# Antibody variants against a Flavobacteriales DUF3253 protein

The target is a small DUF3253 domain-containing protein from Flavobacteriales. The site in question combines helical surfaces with neighboring loops, and the binder is an antibody Fv.

Target sequence: MSEIIRNAHLKFAKDRGFEKTFCPSEVARELFPDIWREKMDEVRNVAQELINENLIEVSQKGEIKNQNISKLIGPIRLRLKKPL

Starting Fv: VH: EVQLVQSGAEVKKPGASVKVSCKASGYSFEYRIIHWVRQAPGQGLEWIGGILPFLDLKFYRRKFQGRVTMTADTSTSTVYMELSSLRSEDTAVYYCARLYSSGGRRKDYWGQGTLVTVSS VL: DVQVTQSPSSLSASVGDRVTITCRSSQSIINNTGNSRLSWYLHKPGKAPQLLIYEASNRASGVPDRFSGSGSGTDFTLTISSLQPEDFATYYCQQDLYLPWTFGQGTKVEIK

This is the structural model for those sequences.
Amino acid sequence: MSEIIRNAHLKFAKDRGFEKTFCPSEVARELFPDIWREKMDEVRNVAQELINENLIEVSQKGEIKNQNISKLIGPIRLRLKKPL
Amino acid sequence: EVQLVQSGAEVKKPGASVKVSCKASGYSFEYRIIHWVRQAPGQGLEWIGGILPFLDLKFYRRKFQGRVTMTADTSTSTVYMELSSLRSEDTAVYYCARLYSSGGRRKDYWGQGTLVTVSS
Amino acid sequence: DVQVTQSPSSLSASVGDRVTITCRSSQSIINNTGNSRLSWYLHKPGKAPQLLIYEASNRASGVPDRFSGSGSGTDFTLTISSLQPEDFATYYCQQDLYLPWTFGQGTKVEIK
Repeated sequence: MSEIIRNAHLKFAKDRGFEKTFCPSEVARELFPDIWREKMDEVRNVAQELINENLIEVSQKGEIKNQNISKLIGPIRLRLKKPL
Repeated sequence: EVQLVQSGAEVKKPGASVKVSCKASGYSFEYRIIHWVRQAPGQGLEWIGGILPFLDLKFYRRKFQGRVTMTADTSTSTVYMELSSLRSEDTAVYYCARLYSSGGRRKDYWGQGTLVTVSS
Repeated sequence: DVQVTQSPSSLSASVGDRVTITCRSSQSIINNTGNSRLSWYLHKPGKAPQLLIYEASNRASGVPDRFSGSGSGTDFTLTISSLQPEDFATYYCQQDLYLPWTFGQGTKVEIK
């Protein structure tokens, strides 16, 4: 389950590149169209794992956030993180 | 079962290049980073870099930039690390690894190591 | 780069001894969930490194109870409560919060 969710995040990140963002709900709707709201916590947790791996970054209102996604209130955006 | 199997030992002269392979099995190869770590004789472990095959996304430690190239072949589930302009100090055992990620109980998976000897 | 520095560089001990190894990070390695991104590895000649402890204090799968980790932020400790013959090895701490990922210089544990 988490592998499928991980792979979908990476596919969205690849499609958007380094300059465009996507949100966790896009991943949830792609994988779980009928129950995506029920899957949002799991999808956000997988996004956090990718952040911890330095593969993606999270932002709100155009600002990169360092807090755990679980501590962020309101819509978030995800984006592929440029390599060193 | 996750397995990483590396190519055999190499002996090279200074100035040459070496290409070490790491064949992965037992997981979704494209979507996990493979890291490379080396240990020179009498020295500690040193992270070289890593590659995420799905994105062809490569991370190199600065001291190796310009000399290291990592590539992936998804059809064979194999990562390659090529180190060029070899020096005697590049003599080391080179490991590929799938390092743990955060959350729950975790395991690393390491290749058996590849000895690269650089001598004149 | 984040440096992690171990102490001591080597030690000699007898079977049954309590062994303590320390690791200090040049800056805090607490991630955004409050977990310290510090691992401990065991490495024997001719073998791949073996993960012992992850996130400062959690034992990896299959690791005996005599191994424990403690600490947070910048200061970390690996403890072997009763040294066994198979524990003769070099031990490394490693941080994975900031690229490049870095290992300590190692601590060689020799059986007296």

HC and LC mark the antibody's heavy and light chains, numbered sequentially along each chain. Every structure and every effect on binding described here comes from computation, not from measurement.

In the starting model, CDR-H1 and CDR-H2 lie against the target's first helix, from E3 to K14, and also reach target L55 and P83. CDR-L1 meets target Q48 and the loop from N66 to N68. Each design is compared with the parent sequence, meaning the best variant up to that point.

1. HC F54->Q is predicted to bind more weakly. In CDR-H2, the phenylalanine rests against target L10, K11 and K14 and makes a backbone hydrogen bond to K14. The glutamine variant yields no reliable model of the complex. Leucine and the aliphatic stems of lysines make a greasy surface, which a polar amide probably covers less well than a ring does.

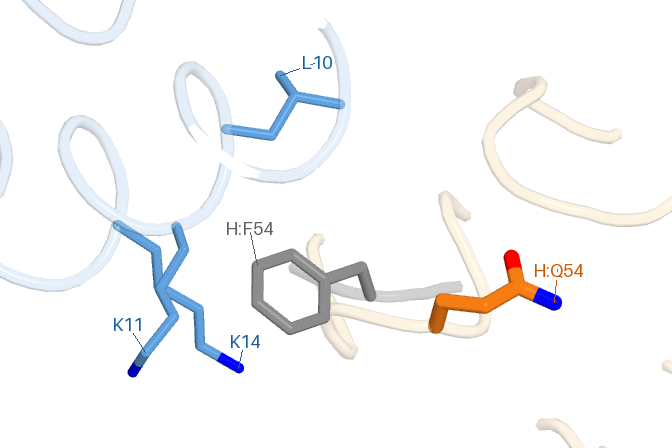
HC F54->Q beside target L10, K11 and K14, with the old side chain gray, the new one orange and target residues blue. The close-ups each come from a single predicted structure, whose polar contacts are dashed; a bond that most other predictions lack is treated as absent in the text.

2. HC R32->D/F54->Q is computed to be unfavorable. HC R32, in CDR-H1, forms a salt bridge with target E3 while lying against the like-charged target R6. Aspartate could in principle reverse both relationships, but this complex cannot be placed with confidence. Since the glutamine is already unfavorable alone, the aspartate's own effect remains unknown.

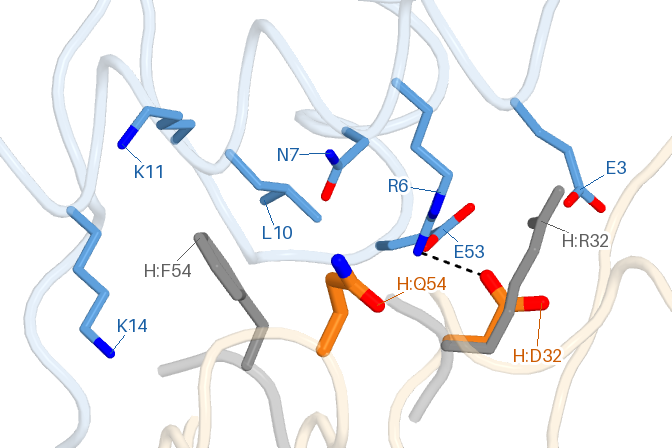
HC R32->D/F54->Q with target E3, R6, L10, K11 and K14 among the residues drawn.

3. With HC F54->Y/L55->N, predicted affinity decreases. Both original CDR-H2 side chains lean on target K14, and both replacements add polar groups. That may spoil a nonpolar contact, although there is no dependable structure to inspect and this design does not separate the two mutations.

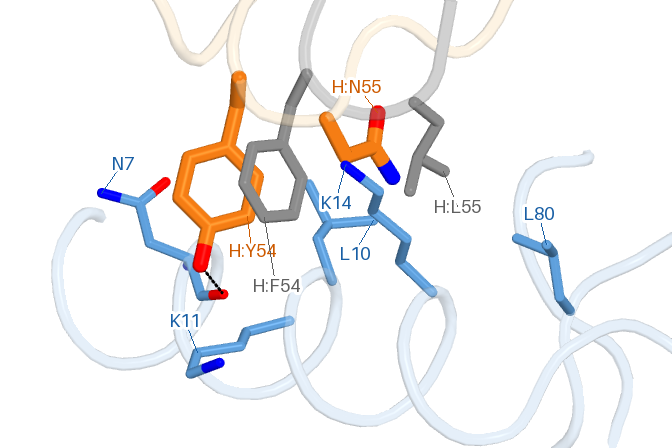
HC F54->Y/L55->N near target N7, L10, K11, K14 and L80.

4. HC L55->V is predicted to be damaging. The leucine contacts target K14, whereas the valine variant has no well-defined binding mode. Valine is still hydrophobic but is shorter and branches closer to the backbone, so reach or shape may matter here. The starting Fv remains the parent sequence.

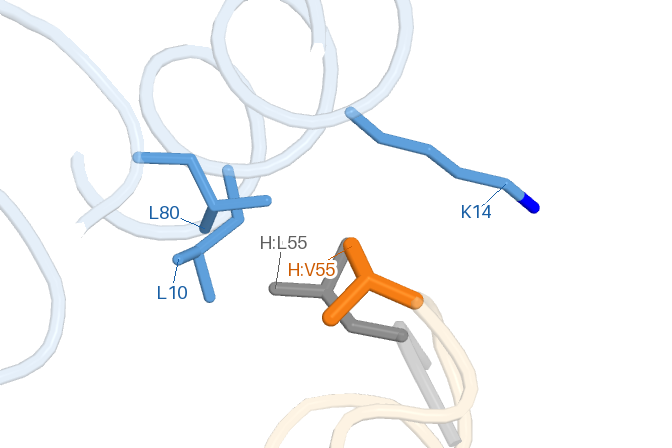
HC L55->V with target L10, K14 and L80.

5. LC N32->V is predicted to bind far more tightly. In CDR-L1, the asparagine hydrogen-bonds to target Q48 and the backbone of N66 and Q67, lies against those two loop residues, and shares a main-chain hydrogen bond with N68. Valine gives up these bonds and simply nestles against target Q67 and N68. A plausible reading is that the polar network scarcely repays the cost of removing water from it, while a compact nonpolar group fits the loop cheaply. This design becomes the parent sequence.

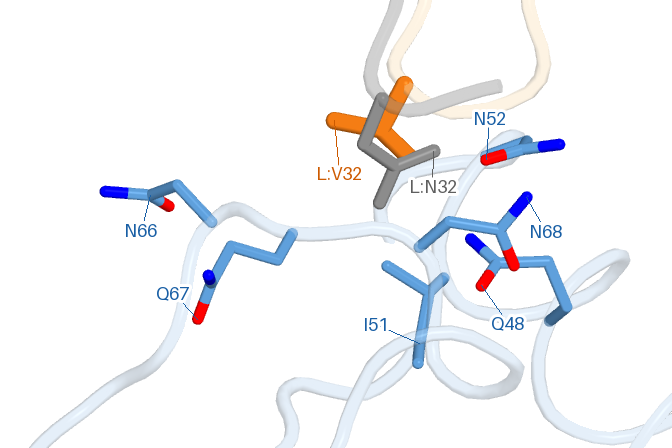
LC N32->V among target Q48, I51, N52, N66, Q67 and N68.

6. HC Y31->F is computed to be strongly unfavorable. Either ring at this CDR-H1 position sits against target N7, L10 and K11, and the backbone hydrogen bond to target R6 persists. The tyrosine hydroxyl evidently matters to the prediction, but the contacts do not show why.

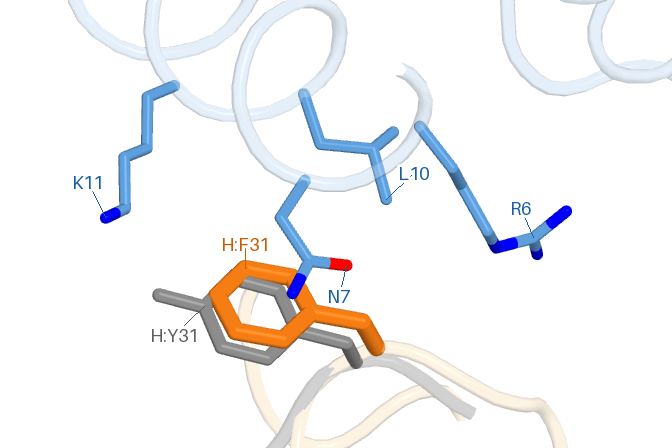
HC Y31->F beside target R6, N7, L10 and K11.

7. With HC F54->Y alone, predicted affinity decreases sharply. The phenylalanine's defined seat on target L10, K11 and K14 gives way to an uncertain complex. Only a hydroxyl has been added, so aromatic character is not sufficient; perhaps the ring tip has no room for it, or no polar partner.

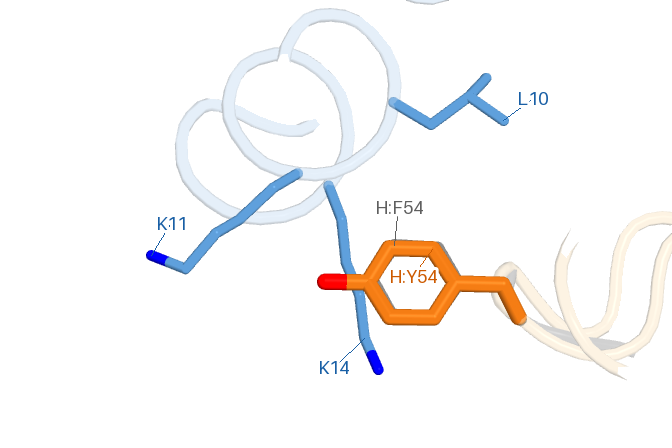
HC F54->Y with target L10, K11 and K14.

8. HC I33->Q is predicted to be advantageous. The CDR-H1 isoleucine only grazes target L55, and glutamine brushes both L55 and E53. A longer, polar side chain may be a better neighbor for that glutamate, though such light contacts explain little. The mutation joins LC V32 in the parent sequence.

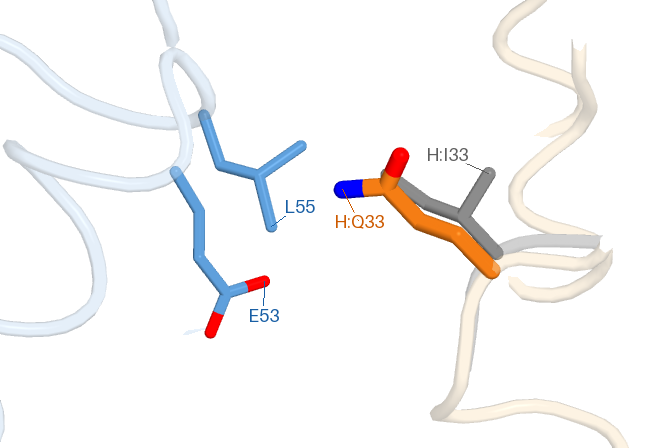
HC I33->Q near target E53 and L55.

9. HC F54->T is predicted to bind much more weakly. No trustworthy arrangement of the complex emerges. Threonine is small and partly polar, and presumably cannot span target L10, K11 and K14 as the phenyl ring does.

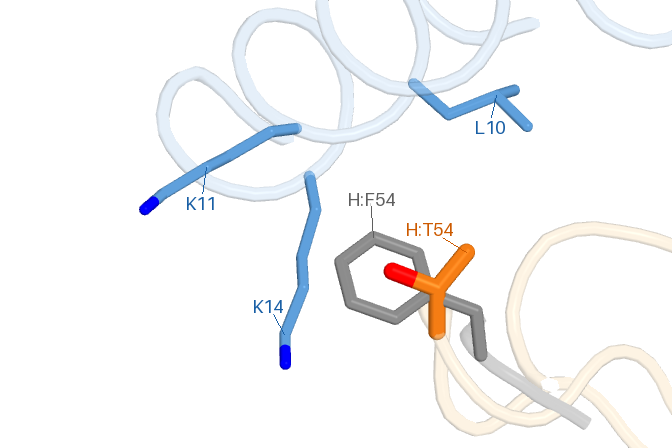
HC F54->T beside target L10, K11 and K14.

10. HC Q33->L is predicted to be severely damaging. Glutamine lightly touches target E53 and L55, while the leucine variant cannot be positioned reliably. Losing the amide near the glutamate may contribute. However, isoleucine is also nonpolar and does support a defined complex, so side-chain shape probably counts as well.

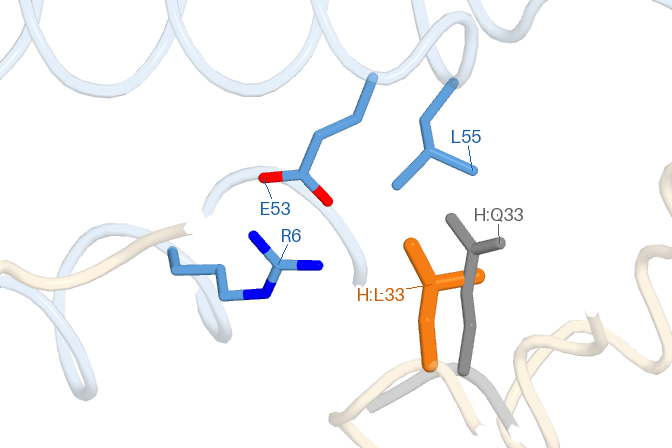
HC Q33->L with target R6, E53 and L55.

11. With HC L57->R/LC N31->D, predicted affinity increases. In CDR-H2, arginine keeps the leucine's contact with target P83 and adds hydrogen bonds to the backbone of target N54 and K81. This suits its chemistry, an aliphatic stem ending in donors for carbonyl oxygens. In CDR-L1, residue 31 merely skims target N52 before and after. Elsewhere, HC Q33 gains a hydrogen bond to the backbone of target E53, HC L52 meets target L10, and HC F59 meets target N54. The visible changes center on the heavy chain, but neither mutation is tested alone, so the gain belongs to the pair. Both enter the parent sequence.

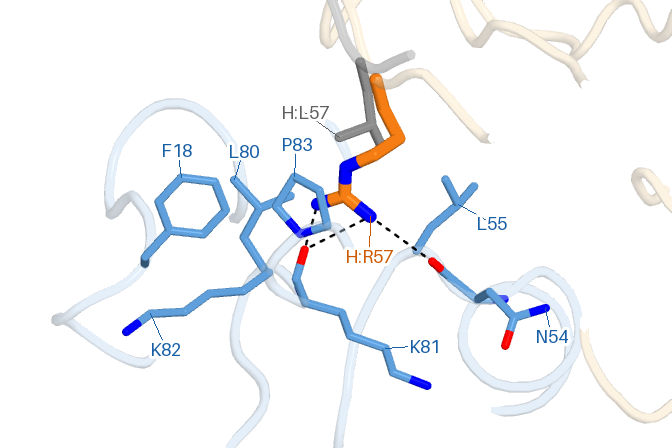
HC L57->R among target F18, N54, L55 and L80 through P83.

12. HC F54->D/LC T33->H is computed to be highly unfavorable. In the parent sequence, HC F54 covers target L10, K11 and K14, and LC T33 in CDR-L1 rests on target Q48 and N68. The mutant complex is too uncertain to read. Aspartate might seem a natural partner for the lysines, but the result fits the idea that they mainly offer a nonpolar surface. The histidine may also share the blame.

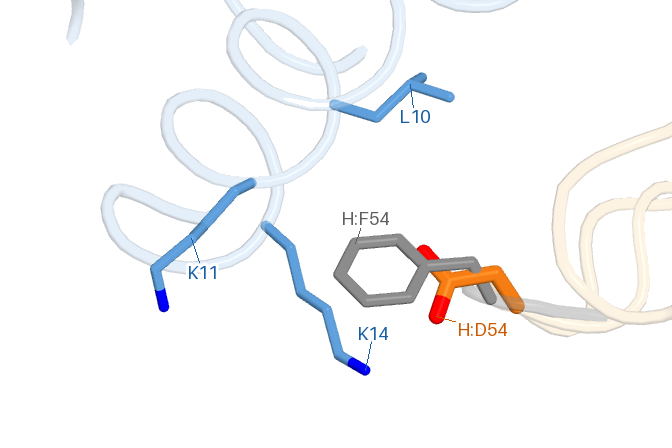
HC F54->D near target L10, K11 and K14.

13. HC G103->R is predicted to be tolerated, with essentially no change. The CDR-H3 glycine makes a backbone hydrogen bond to target E53. Arginine instead makes one to target E49 and lies along N45 and E49, while HC R57 picks up target L55. The added contact brings no net benefit, possibly because ordering a long side chain has its own cost. The parent sequence keeps glycine.

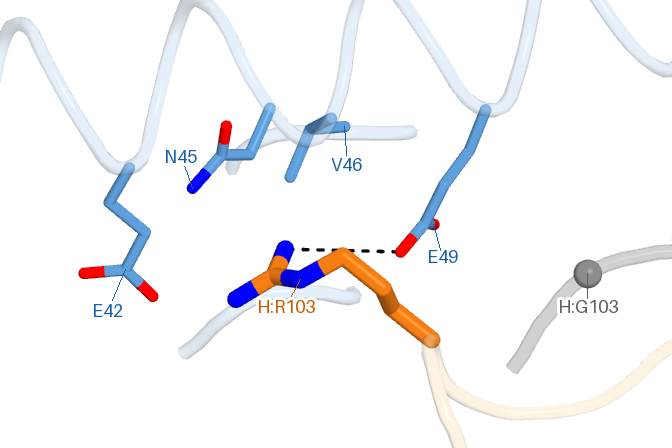
HC G103->R with target E42, N45, V46 and E49, the previous binder superimposed on the new pose.

14. HC R57->M/LC V32->P is predicted to bind more weakly. Methionine keeps target P83 and adds F18 and L80, but forfeits the hydrogen bonds to the backbone of N54 and K81. Proline touches target N66 in place of Q67 and N68. Meanwhile HC F59 trades target N54 for P83, and LC R37 gains a hydrogen bond to the backbone of target N52. The new contacts apparently fail to offset those lost, though either mutation could be responsible.

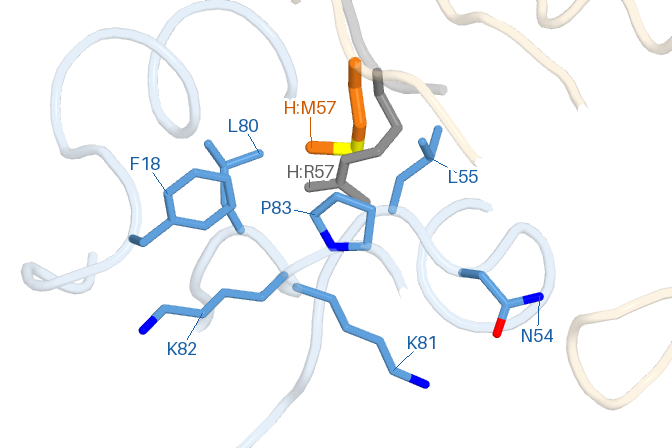
HC R57->M among target F18, N54, L55 and L80 through P83.

15. HC F54->L is computed to be unfavorable. Leucine still contacts target L10 and K14, but loses K11 and the backbone hydrogen bond to K14. Also gone are the salt bridge from HC R32 to target E3, the bond from HC Q33 to the backbone of target E53, and the contact of HC L52 with target L10. Leucine is the only replacement here to retain a defined complex, suggesting that a purely nonpolar group does part of the job and the broad ring does the rest.

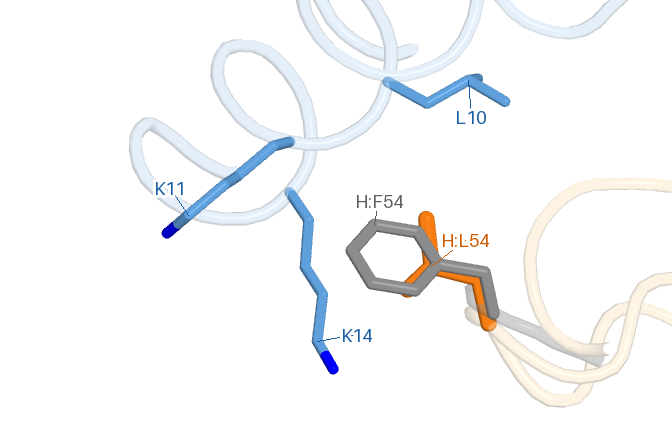
HC F54->L beside target L10, K11 and K14.

The best variant overall is design 11, which carries HC I33->Q/L57->R and LC N31->D/N32->V. It is predicted to bind far more tightly than the starting Fv, and its interface is modelled with confidence.

Final Fv: VH: EVQLVQSGAEVKKPGASVKVSCKASGYSFEYRQIHWVRQAPGQGLEWIGGILPFLDRKFYRRKFQGRVTMTADTSTSTVYMELSSLRSEDTAVYYCARLYSSGGRRKDYWGQGTLVTVSS VL: DVQVTQSPSSLSASVGDRVTITCRSSQSIIDVTGNSRLSWYLHKPGKAPQLLIYEASNRASGVPDRFSGSGSGTDFTLTISSLQPEDFATYYCQQDLYLPWTFGQGTKVEIK

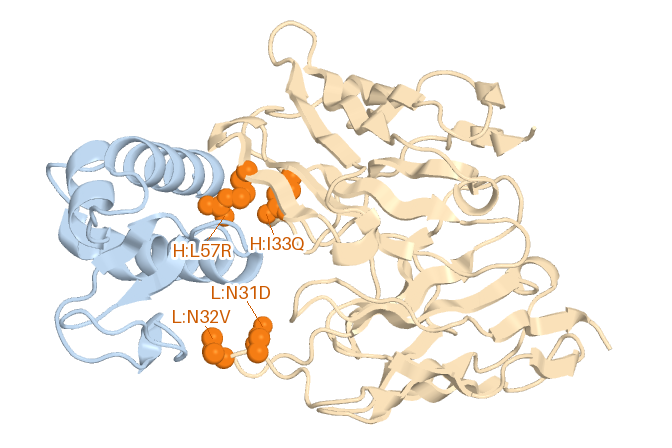
The whole final complex, with the target pale blue, the binder pale orange and side chains that differ from the start as orange spheres.

On the target's first helix, the predictions favor two particular rings: phenylalanine at HC 54, over target L10, K11 and K14, and tyrosine at HC 31, against target N7 and L10. Leucine is preferred to valine at HC 55, beside target K14 and L80. HC R32 supplies a salt bridge to target E3, although its value is never tested separately.

Around target E53, N54 and K81, the predictions favor long hydrogen-bond donors. Glutamine at HC 33 bonds to both the side chain and backbone of target E53 in the final model. Arginine at HC 57 reaches the backbone of target N54 and K81, with its computed advantage seen only alongside LC D31. Against target Q67 and N68, the compact, nonpolar valine at LC 32 is strongly preferred to asparagine.

The predictions argue against shrinking HC 54 or making it more polar, removing the hydroxyl at HC 31, placing leucine at HC 33, and combining methionine at HC 57 with proline at LC 32.